Substitutions in a nanobody against a MIP18 family-like protein

The target is a MIP18 family-like domain-containing protein from Lactobacillaceae. Its site spans a charged helix near the N-terminus, adjacent strands bearing aromatic and polar side chains, and a largely hydrophobic stretch of loop and helix. All structures are computed, so every effect on binding described here is a prediction, not a measurement.

Target sequence: MATDEQKEKILTALENVIDPELGIDIVNLGLVYDVDLDEDGLATVNMTLTTMGCPLTDYLSDQINTALKVLPEVDDVDIELVWYPQWTPEMMSRYARISLGIG

Starting nanobody (VHH, 121 residues): QVQLVETGGGLVQPGGSLRLSCTASGFKVTLYEMHWVRQAPGKGLEWLSSINALSEFTSYADSVKGRFTISRDNAKNTLYLQMNSLQPDDTAVYFCARATYSDGEPLFDYWGQGTQVTVSS

Computed backbone of the complex, before any changes:
Amino acid sequence: MATDEQKEKILTALENVIDPELGIDIVNLGLVYDVDLDEDGLATVNMTLTTMGCPLTDYLSDQINTALKVLPEVDDVDIELVWYPQWTPEMMSRYARISLGIG
Amino acid sequence: QVQLVETGGGLVQPGGSLRLSCTASGFKVTLYEMHWVRQAPGKGLEWLSSINALSEFTSYADSVKGRFTISRDNAKNTLYLQMNSLQPDDTAVYFCARATYSDGEPLFDYWGQGTQVTVSS
């Protein structure tokens, strides 16, 4: 799991990835939900996309890979798509019970 | 030793306002997606709001949009929920929570103990 220092480096590097339609980086656009870095140098970016359109998806994927592979700690990048749902009662109940230790 | 502590709850009249605080230790609040969640008496958990890692992007449940505002103070390592125009059905225990993601799926890995908000005339 990434340290806070590693998370900060990765998130800051992602501020260099600009959405070409909006001119705002993907972090400040709210697209990046979480980042991690494992011991093998695999950086995982959990994020959403504003559209399912091929050009923006491919463009952002390439830009994310380029931005993160500049970092010496990062060997590979994995982009995990998160469909940002409204948080459903089912998700809240299950995750909350696990996290709070309530049966 | 991650810890979250909510404060600022209390008794308020309908139409009133409160600001809740969630002070974090063991991690930097700016680096994580942070959430507010509440539980009314005899009800399930209700998600209210979130703020993204390292950004000011925020989201709100329809039931509180326009009345509640999530924010954080990175210097104090504290998350806030400003609650305005409170009504009796806002009566609940309010929790702050930290989110992480695994395989694109969210998990609340740490929660506070909660702070009681009671809205009554």
């Amino acid at each position: 799991m990434a340290t806070d220092e590693q998370k900060e480096k990765i998130l800051t590097a992602l501020e260099n990835v600009i959405d070409p339609e909006l001119g705002i980086d993907i972090v400040n656009l709210g697209l990046v939900y979480d980042v991690d870095l494992d011991e093998d140098g695999l950086a995982t970016v959990n994020m959403t996309l504003t559209t399912m359109g091929c050009p923006l998806t491919d463009y952002l994927s390439d830009q994310i890979n380029t931005a993160l592979k500049v970092l010496p700690e990062v060997d590979d990048v994995d982009i995990e798509l998160v469909w940002y749902p409204q948080w459903t009662p089912e998700m809240m109940s299950r995750y909350a019970r696990i996290s709070l230790g309530i049966g | 030793q991650v810890q979250l502590v909510e404060t600022g709850g209390g008794l308020v009249q309908p139409g009133g306002s409160l600001r809740l605080s969630c002070t974090a230790s063991g991690f930097k609040v700016t680096l994580y997606e942070m959430h507010w969640v509440r539980q009314a008496p005899g009800k399930g958990l209700e998600w209210l709001s979130s703020i993204n890692a390292l950004s000011e992007f925020t989201s709100y449940a329809d039931s509180v949009k326009g009345r509640f505002t999530i924010s954080r103070d990175n210097a104090k390592n504290t998350l806030y929920l400003q609650m305005n125009s409170l009504q009796p059905d806002d009566t609940a225990v309010y929790f702050c929570a930290r989110a992480t993601y695994s395989d694109g799926e969210p998990l609340f890995d740490y929660w506070g103990q909660g702070t009681q908000v009671t809205v009554s005339s």

Numbering is sequential along each chain, and residues belong to the binder unless identified as the target's. At the start, CDR1 meets target D4, K7 and E8, while CDR2 lies against target L11 and V27 through G30. In CDR3, Y101 rests on the strands. The end of that loop and several framework residues touch the target between its W87 and L100. Each step modifies the best design so far, called the incumbent.

With Y to E at position 32 in CDR1, predicted binding comes out far weaker than for the starting design. Y32 hydrogen-bonds to target D4 and packs against target K7, whereas the variant cannot be placed reliably. Glutamate removes the ring and brings negative charge toward an aspartate, and either change could be costly.

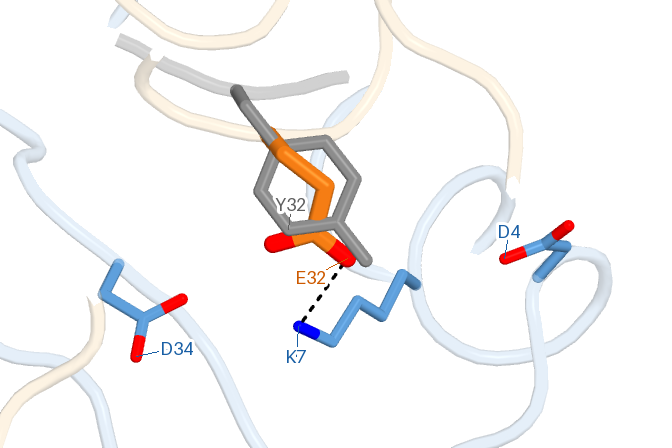
Y to E at position 32, with the old side chain gray, the new one orange, and target D4, K7 and D34 blue. These views use one predicted model apiece and draw its polar contacts as dashes; the text follows the consensus of the predictions, so the two can differ.

The next step pairs V to L at position 29 with D to R at position 103, and is predicted to do little to binding. Position 29 in CDR1 makes no lasting contact either way. In CDR3, arginine removes a like-charge pairing with target E80 but only grazes that residue. The binder shifts, bringing F57 onto target E90 and M91 while losing contacts with target V27, G30 and W87. Neither substitution is kept.

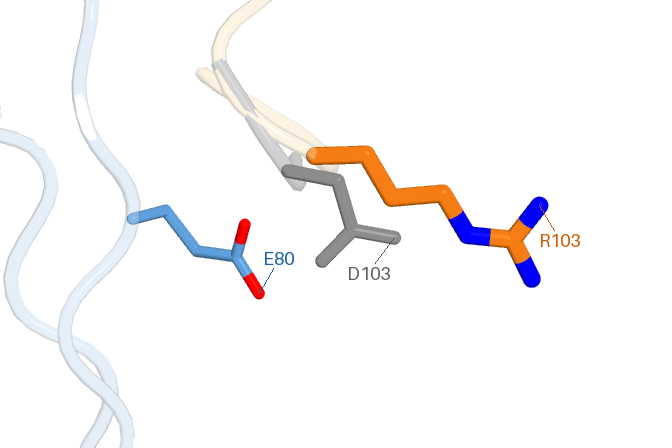
D to R at position 103 near target E80, with the old binder overlaid on the new pose.

With Y to L at position 32 and G to V at position 104, the binder is expected to grip the target far worse. No dependable pose emerges. Leucine cannot supply tyrosine's hydrogen bond to target D4, and valine may crowd the place where the CDR3 backbone bonds to target N46.

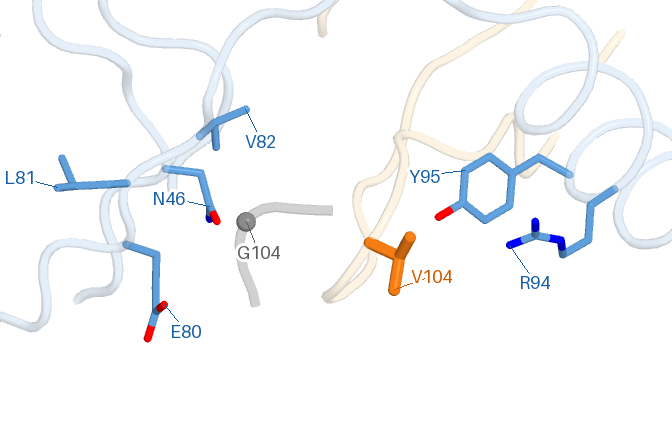
G to V at position 104, overlaid on the earlier pose near target N46, E80, L81 and V82.

With L to I at position 54 in CDR2, the binder likely ranks alongside the incumbent. Both side chains pack against target L11, which seems to accept either shape. The pose shifts much as in the second step, and the starting design stays.

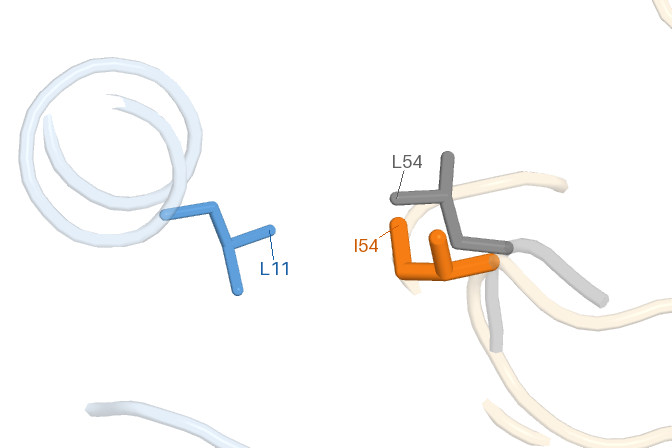
L to I at position 54 beside target L11, with the old binder overlaid on the new pose.

For L to Y at position 31, H to V at position 35 and S to M at position 50, we expect far weaker binding than the incumbent's. In CDR1, L31 lies against target D4 and E8 and H35 against target W87, while S50 in CDR2 has no regular partner. The variant's placement is uncertain, and no single substitution can be blamed.

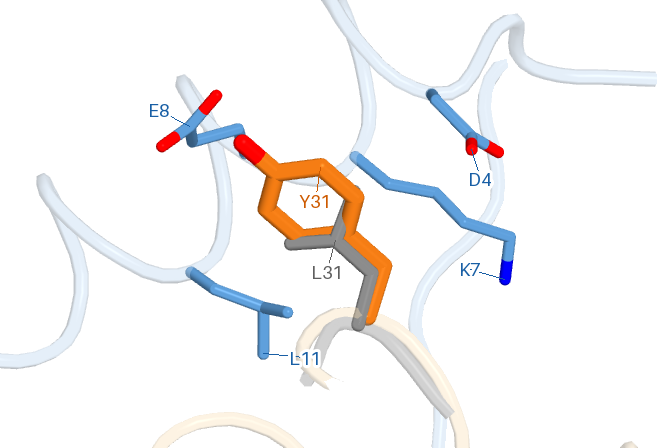
L to Y at position 31, overlaid on the earlier pose near target D4, K7, E8 and L11.

Here V to I at position 29, L to E at position 107 and F to L at position 108 are examined, and predicted binding is enhanced. Position 29 remains out of contact. In CDR3, position 107 leaves target Y95, and position 108 leaves target W87, M92 and S99. The binder shifts, setting F57 against target M91 and giving up contacts with target V27 and G30. These changes, mostly losses, do not explain the gain. All three substitutions are carried forward.

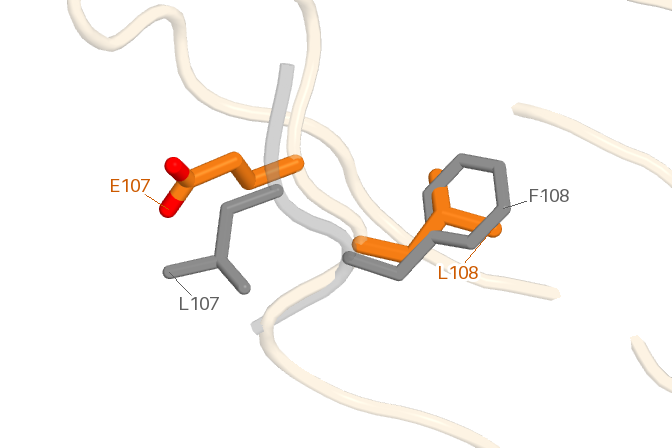
F to L at position 108 and L to E at position 107, with the old binder overlaid on the new pose.

With L to N at position 31, A to R at position 53 and G to A at position 104, computed binding comes out weaker than for the new incumbent. N31 hydrogen-bonds to target D4 and E8 where leucine packed, R53 reaches target L11, and A104 meets target V82. However, Y32 loses its bond to target D4 and L54 leaves target L11. The new contacts may be displacing more useful ones.

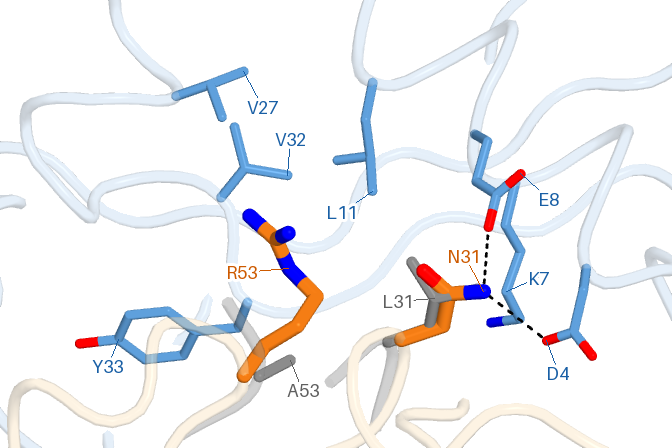
L to N at position 31 and A to R at position 53, with target D4, E8, L11 and Y33.

Combining L to I at position 31, T to F at position 100 and D to Y at position 103 is predicted to reduce binding sharply. The incumbent's L31 lies on target D4 and E8, and its T100 on target M1. The variant has no reliable pose, so crowding by the new CDR3 rings is only a possibility.

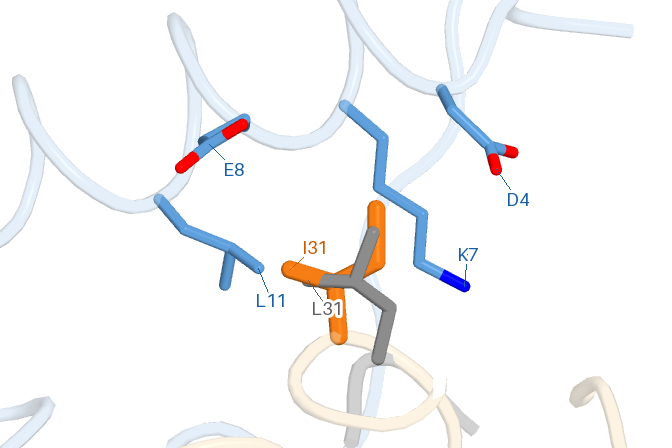
L to I at position 31, with target D4, K7, E8 and L11.

With F to Y at position 27, L to R at position 31 and D to Y at position 103, the modelled binder grips the target far worse. F27 only brushes target D4, and D103 sits near target E80. Arginine might seem suited to the acidic target residues around L31, but this combination yields no trustworthy placement.

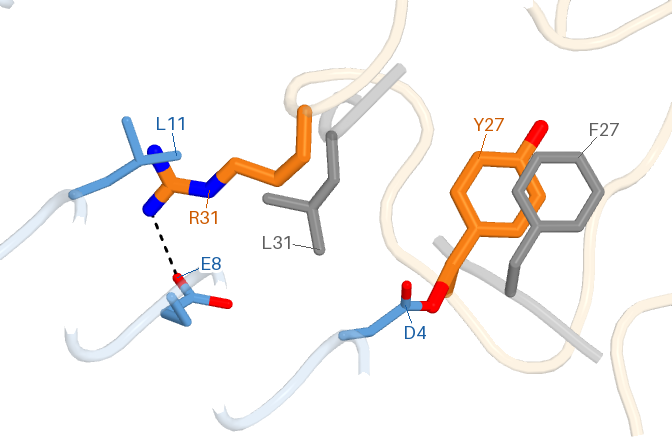
L to R at position 31 and F to Y at position 27, with target D4, E8 and L11.

With K to I at position 28, T to S at position 100 and L to F at position 108, the binder likely ranks far below the incumbent. Its pose is unresolved. Isoleucine cannot keep K28's salt bridge to target E8, and serine offers target M1 less surface. Restoring phenylalanine, where L108 makes no steady contact, does not rescue the combination.

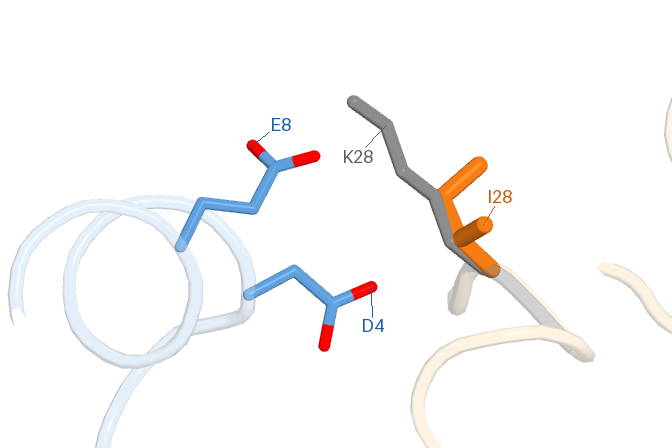
K to I at position 28, overlaid on the earlier pose near target D4 and E8.

For F to P at position 57 with T to D at position 100, we expect much weaker binding than the incumbent's. No clear pose is found. Proline removes the ring lying on target M91 and may distort CDR2, while aspartate puts a charge where threonine packed against target M1.

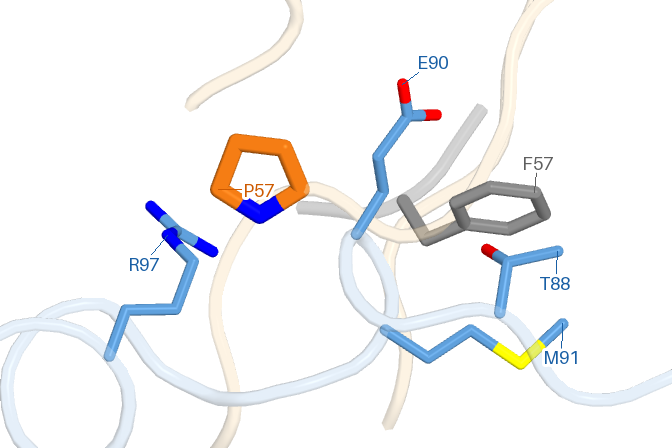
F to P at position 57, with target T88, E90, M91 and R97.

Here T to H at position 100 and Y to N at position 101 are examined, and predicted binding is greatly diminished. T100 touches target M1, while Y101 spreads across target Y33, D34, N46 and V82. The variant cannot be positioned with confidence, plausibly because asparagine covers little of that surface, although histidine may contribute.

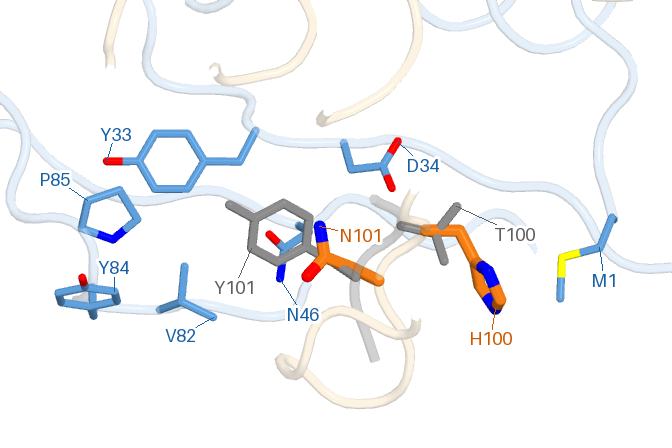
Y to N at position 101 and T to H at position 100, with target M1, Y33, D34, N46 and V82.

With Y to F at position 32, L to G at position 54 and D to Y at position 103, predicted binding comes out weaker. F32 still meets target K7 but lacks the hydroxyl for bonding to target D4. G54 scarcely reaches target L11, and Y103 only skims target N46 and E80. The pose also moves, taking F57 from target M91 to target G30.

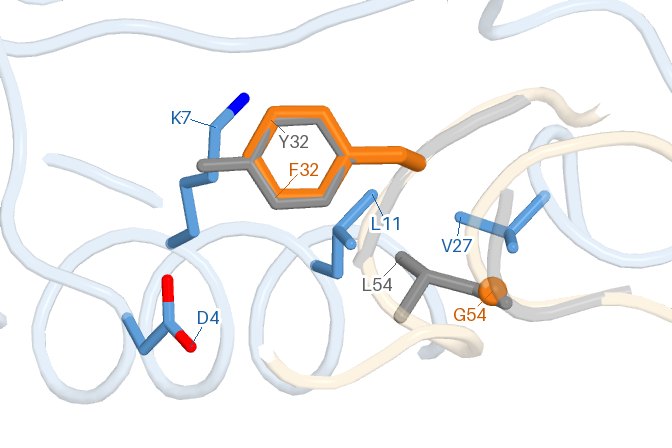
Y to F at position 32 and L to G at position 54 near target D4, K7, L11 and V27, with the old binder overlaid on the new pose.

Taken alone, D to R at position 103 is predicted to enhance binding. Arginine makes only glancing contact with target N46 and E80, so the benefit probably comes from relieving repulsion with that glutamate and from G104 regaining its backbone bond to target N46. The substitution is kept. Its earlier neutral result, with a partner substitution in another background, suggests that context matters.

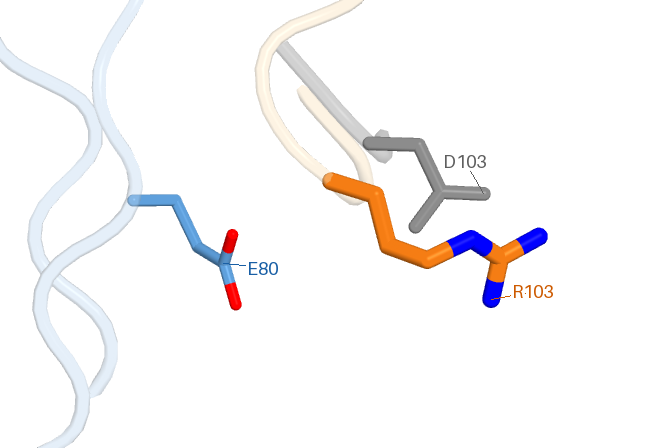
D to R at position 103, with target E80.

With T to R at position 30 and L to I at position 54, the binder is expected to grip the target better. T30 had no stable contact, whereas R30 forms a salt bridge with target E8, and L31 now also meets target K7. I54 stays on target L11. Because isoleucine alone was neutral earlier, arginine is the likelier contributor, though it is not isolated. Both are kept.

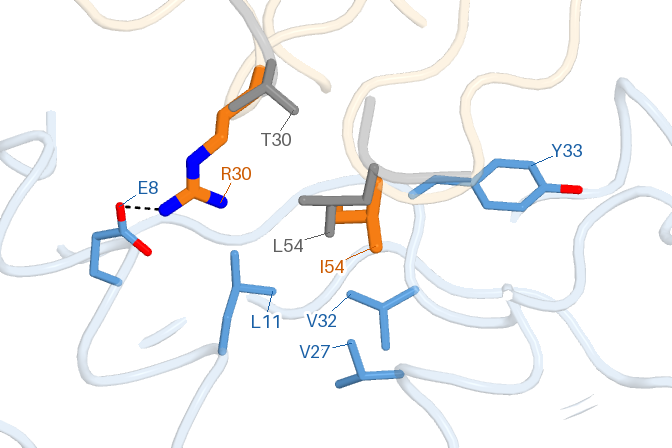
L to I at position 54 and T to R at position 30, with target E8, L11, V27, V32 and Y33.

With Y to A at position 101, the binder likely ranks far below the incumbent. The packing across the target's strands and the backbone bond to its D34 disappear, leaving alanine just brushing target M1. The binder shifts, separating R30 from target E8 and Y32 from target K7. This single substitution suggests that the tyrosine anchors the whole pose.

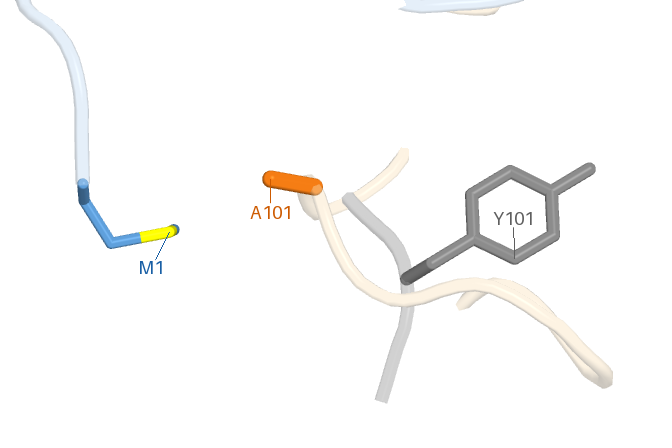
Y to A at position 101 near target M1, with the old binder overlaid on the new pose.

For N to L at position 52 with F to Y at position 57, we expect stronger binding than the incumbent's. N52 hardly reached target Y33, P85 and M91, whereas leucine packs against them, a plausible match for that nonpolar patch. Y57 retains the ring's contacts with target P85, E90 and M91 and adds target T88. Both CDR2 substitutions are carried forward.

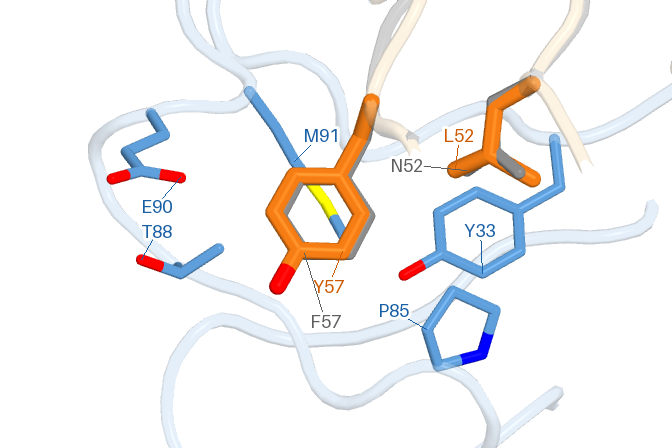
F to Y at position 57 and N to L at position 52, with target Y33, P85, T88, E90 and M91.

Here Y to A at position 32, Y to R at position 101 and G to M at position 104 are examined, and computed binding is greatly diminished. A32 loses target D4 and K7. R101 keeps much of the strand contact and adds hydrogen bonds but leaves target V82, and M104 lacks glycine's backbone bond to target N46. The added bonds apparently cannot offset these losses.

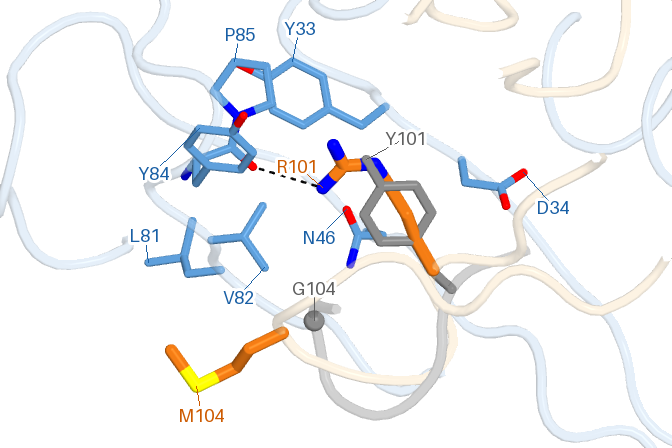
Y to R at position 101 and G to M at position 104, with target Y33, D34, N46, V82 and Y84.

With S to W at position 55, Y to L at position 101 and R to Y at position 103, predicted binding comes out far weaker. No credible pose results. Tryptophan may be too large where serine meets target M91, leucine lacks the ring that covers the strands, and tyrosine removes the positive charge near target E80.

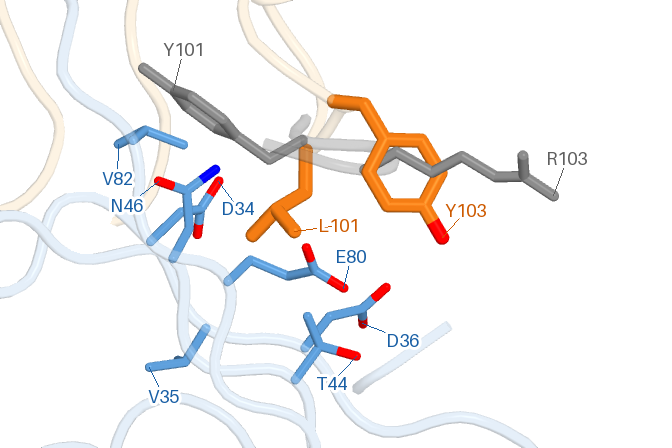
Y to L at position 101 and R to Y at position 103, with target D34, N46, E80 and V82.

The best design carries I29, R30, L52, I54, Y57, R103, E107 and L108. It is predicted to bind far better than the start, and its interface is modelled with confidence.

Final sequence: QVQLVETGGGLVQPGGSLRLSCTASGFKIRLYEMHWVRQAPGKGLEWLSSILAISEYTSYADSVKGRFTISRDNAKNTLYLQMNSLQPDDTAVYFCARATYSRGEPELDYWGQGTQVTVSS

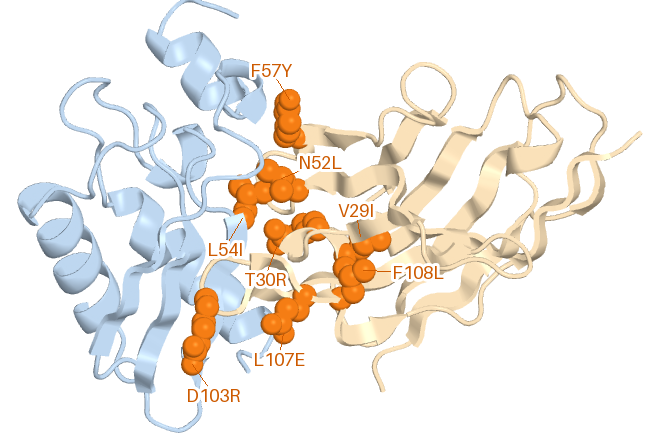
The final complex, with the target pale blue, the binder pale orange, and side chains that differ from the start as orange spheres.

The predictions favor a binder that holds the target's first helix with CDR1, using positive K28 and R30 for target E8, L31 for packing, and Y32 for target D4 and K7. They favor tyrosine at position 101 across the strands, accompanied by T100, G104, and arginine over aspartate at position 103 near target E80. In CDR2 they favor leucine or isoleucine at position 54 for target L11, and L52 with Y57 for the patch around target P85 and M91. They argue most directly against glutamate at position 32 and alanine at position 101. Every replacement of L31, T100 or G104 also fares worse, though each is tested only alongside other substitutions.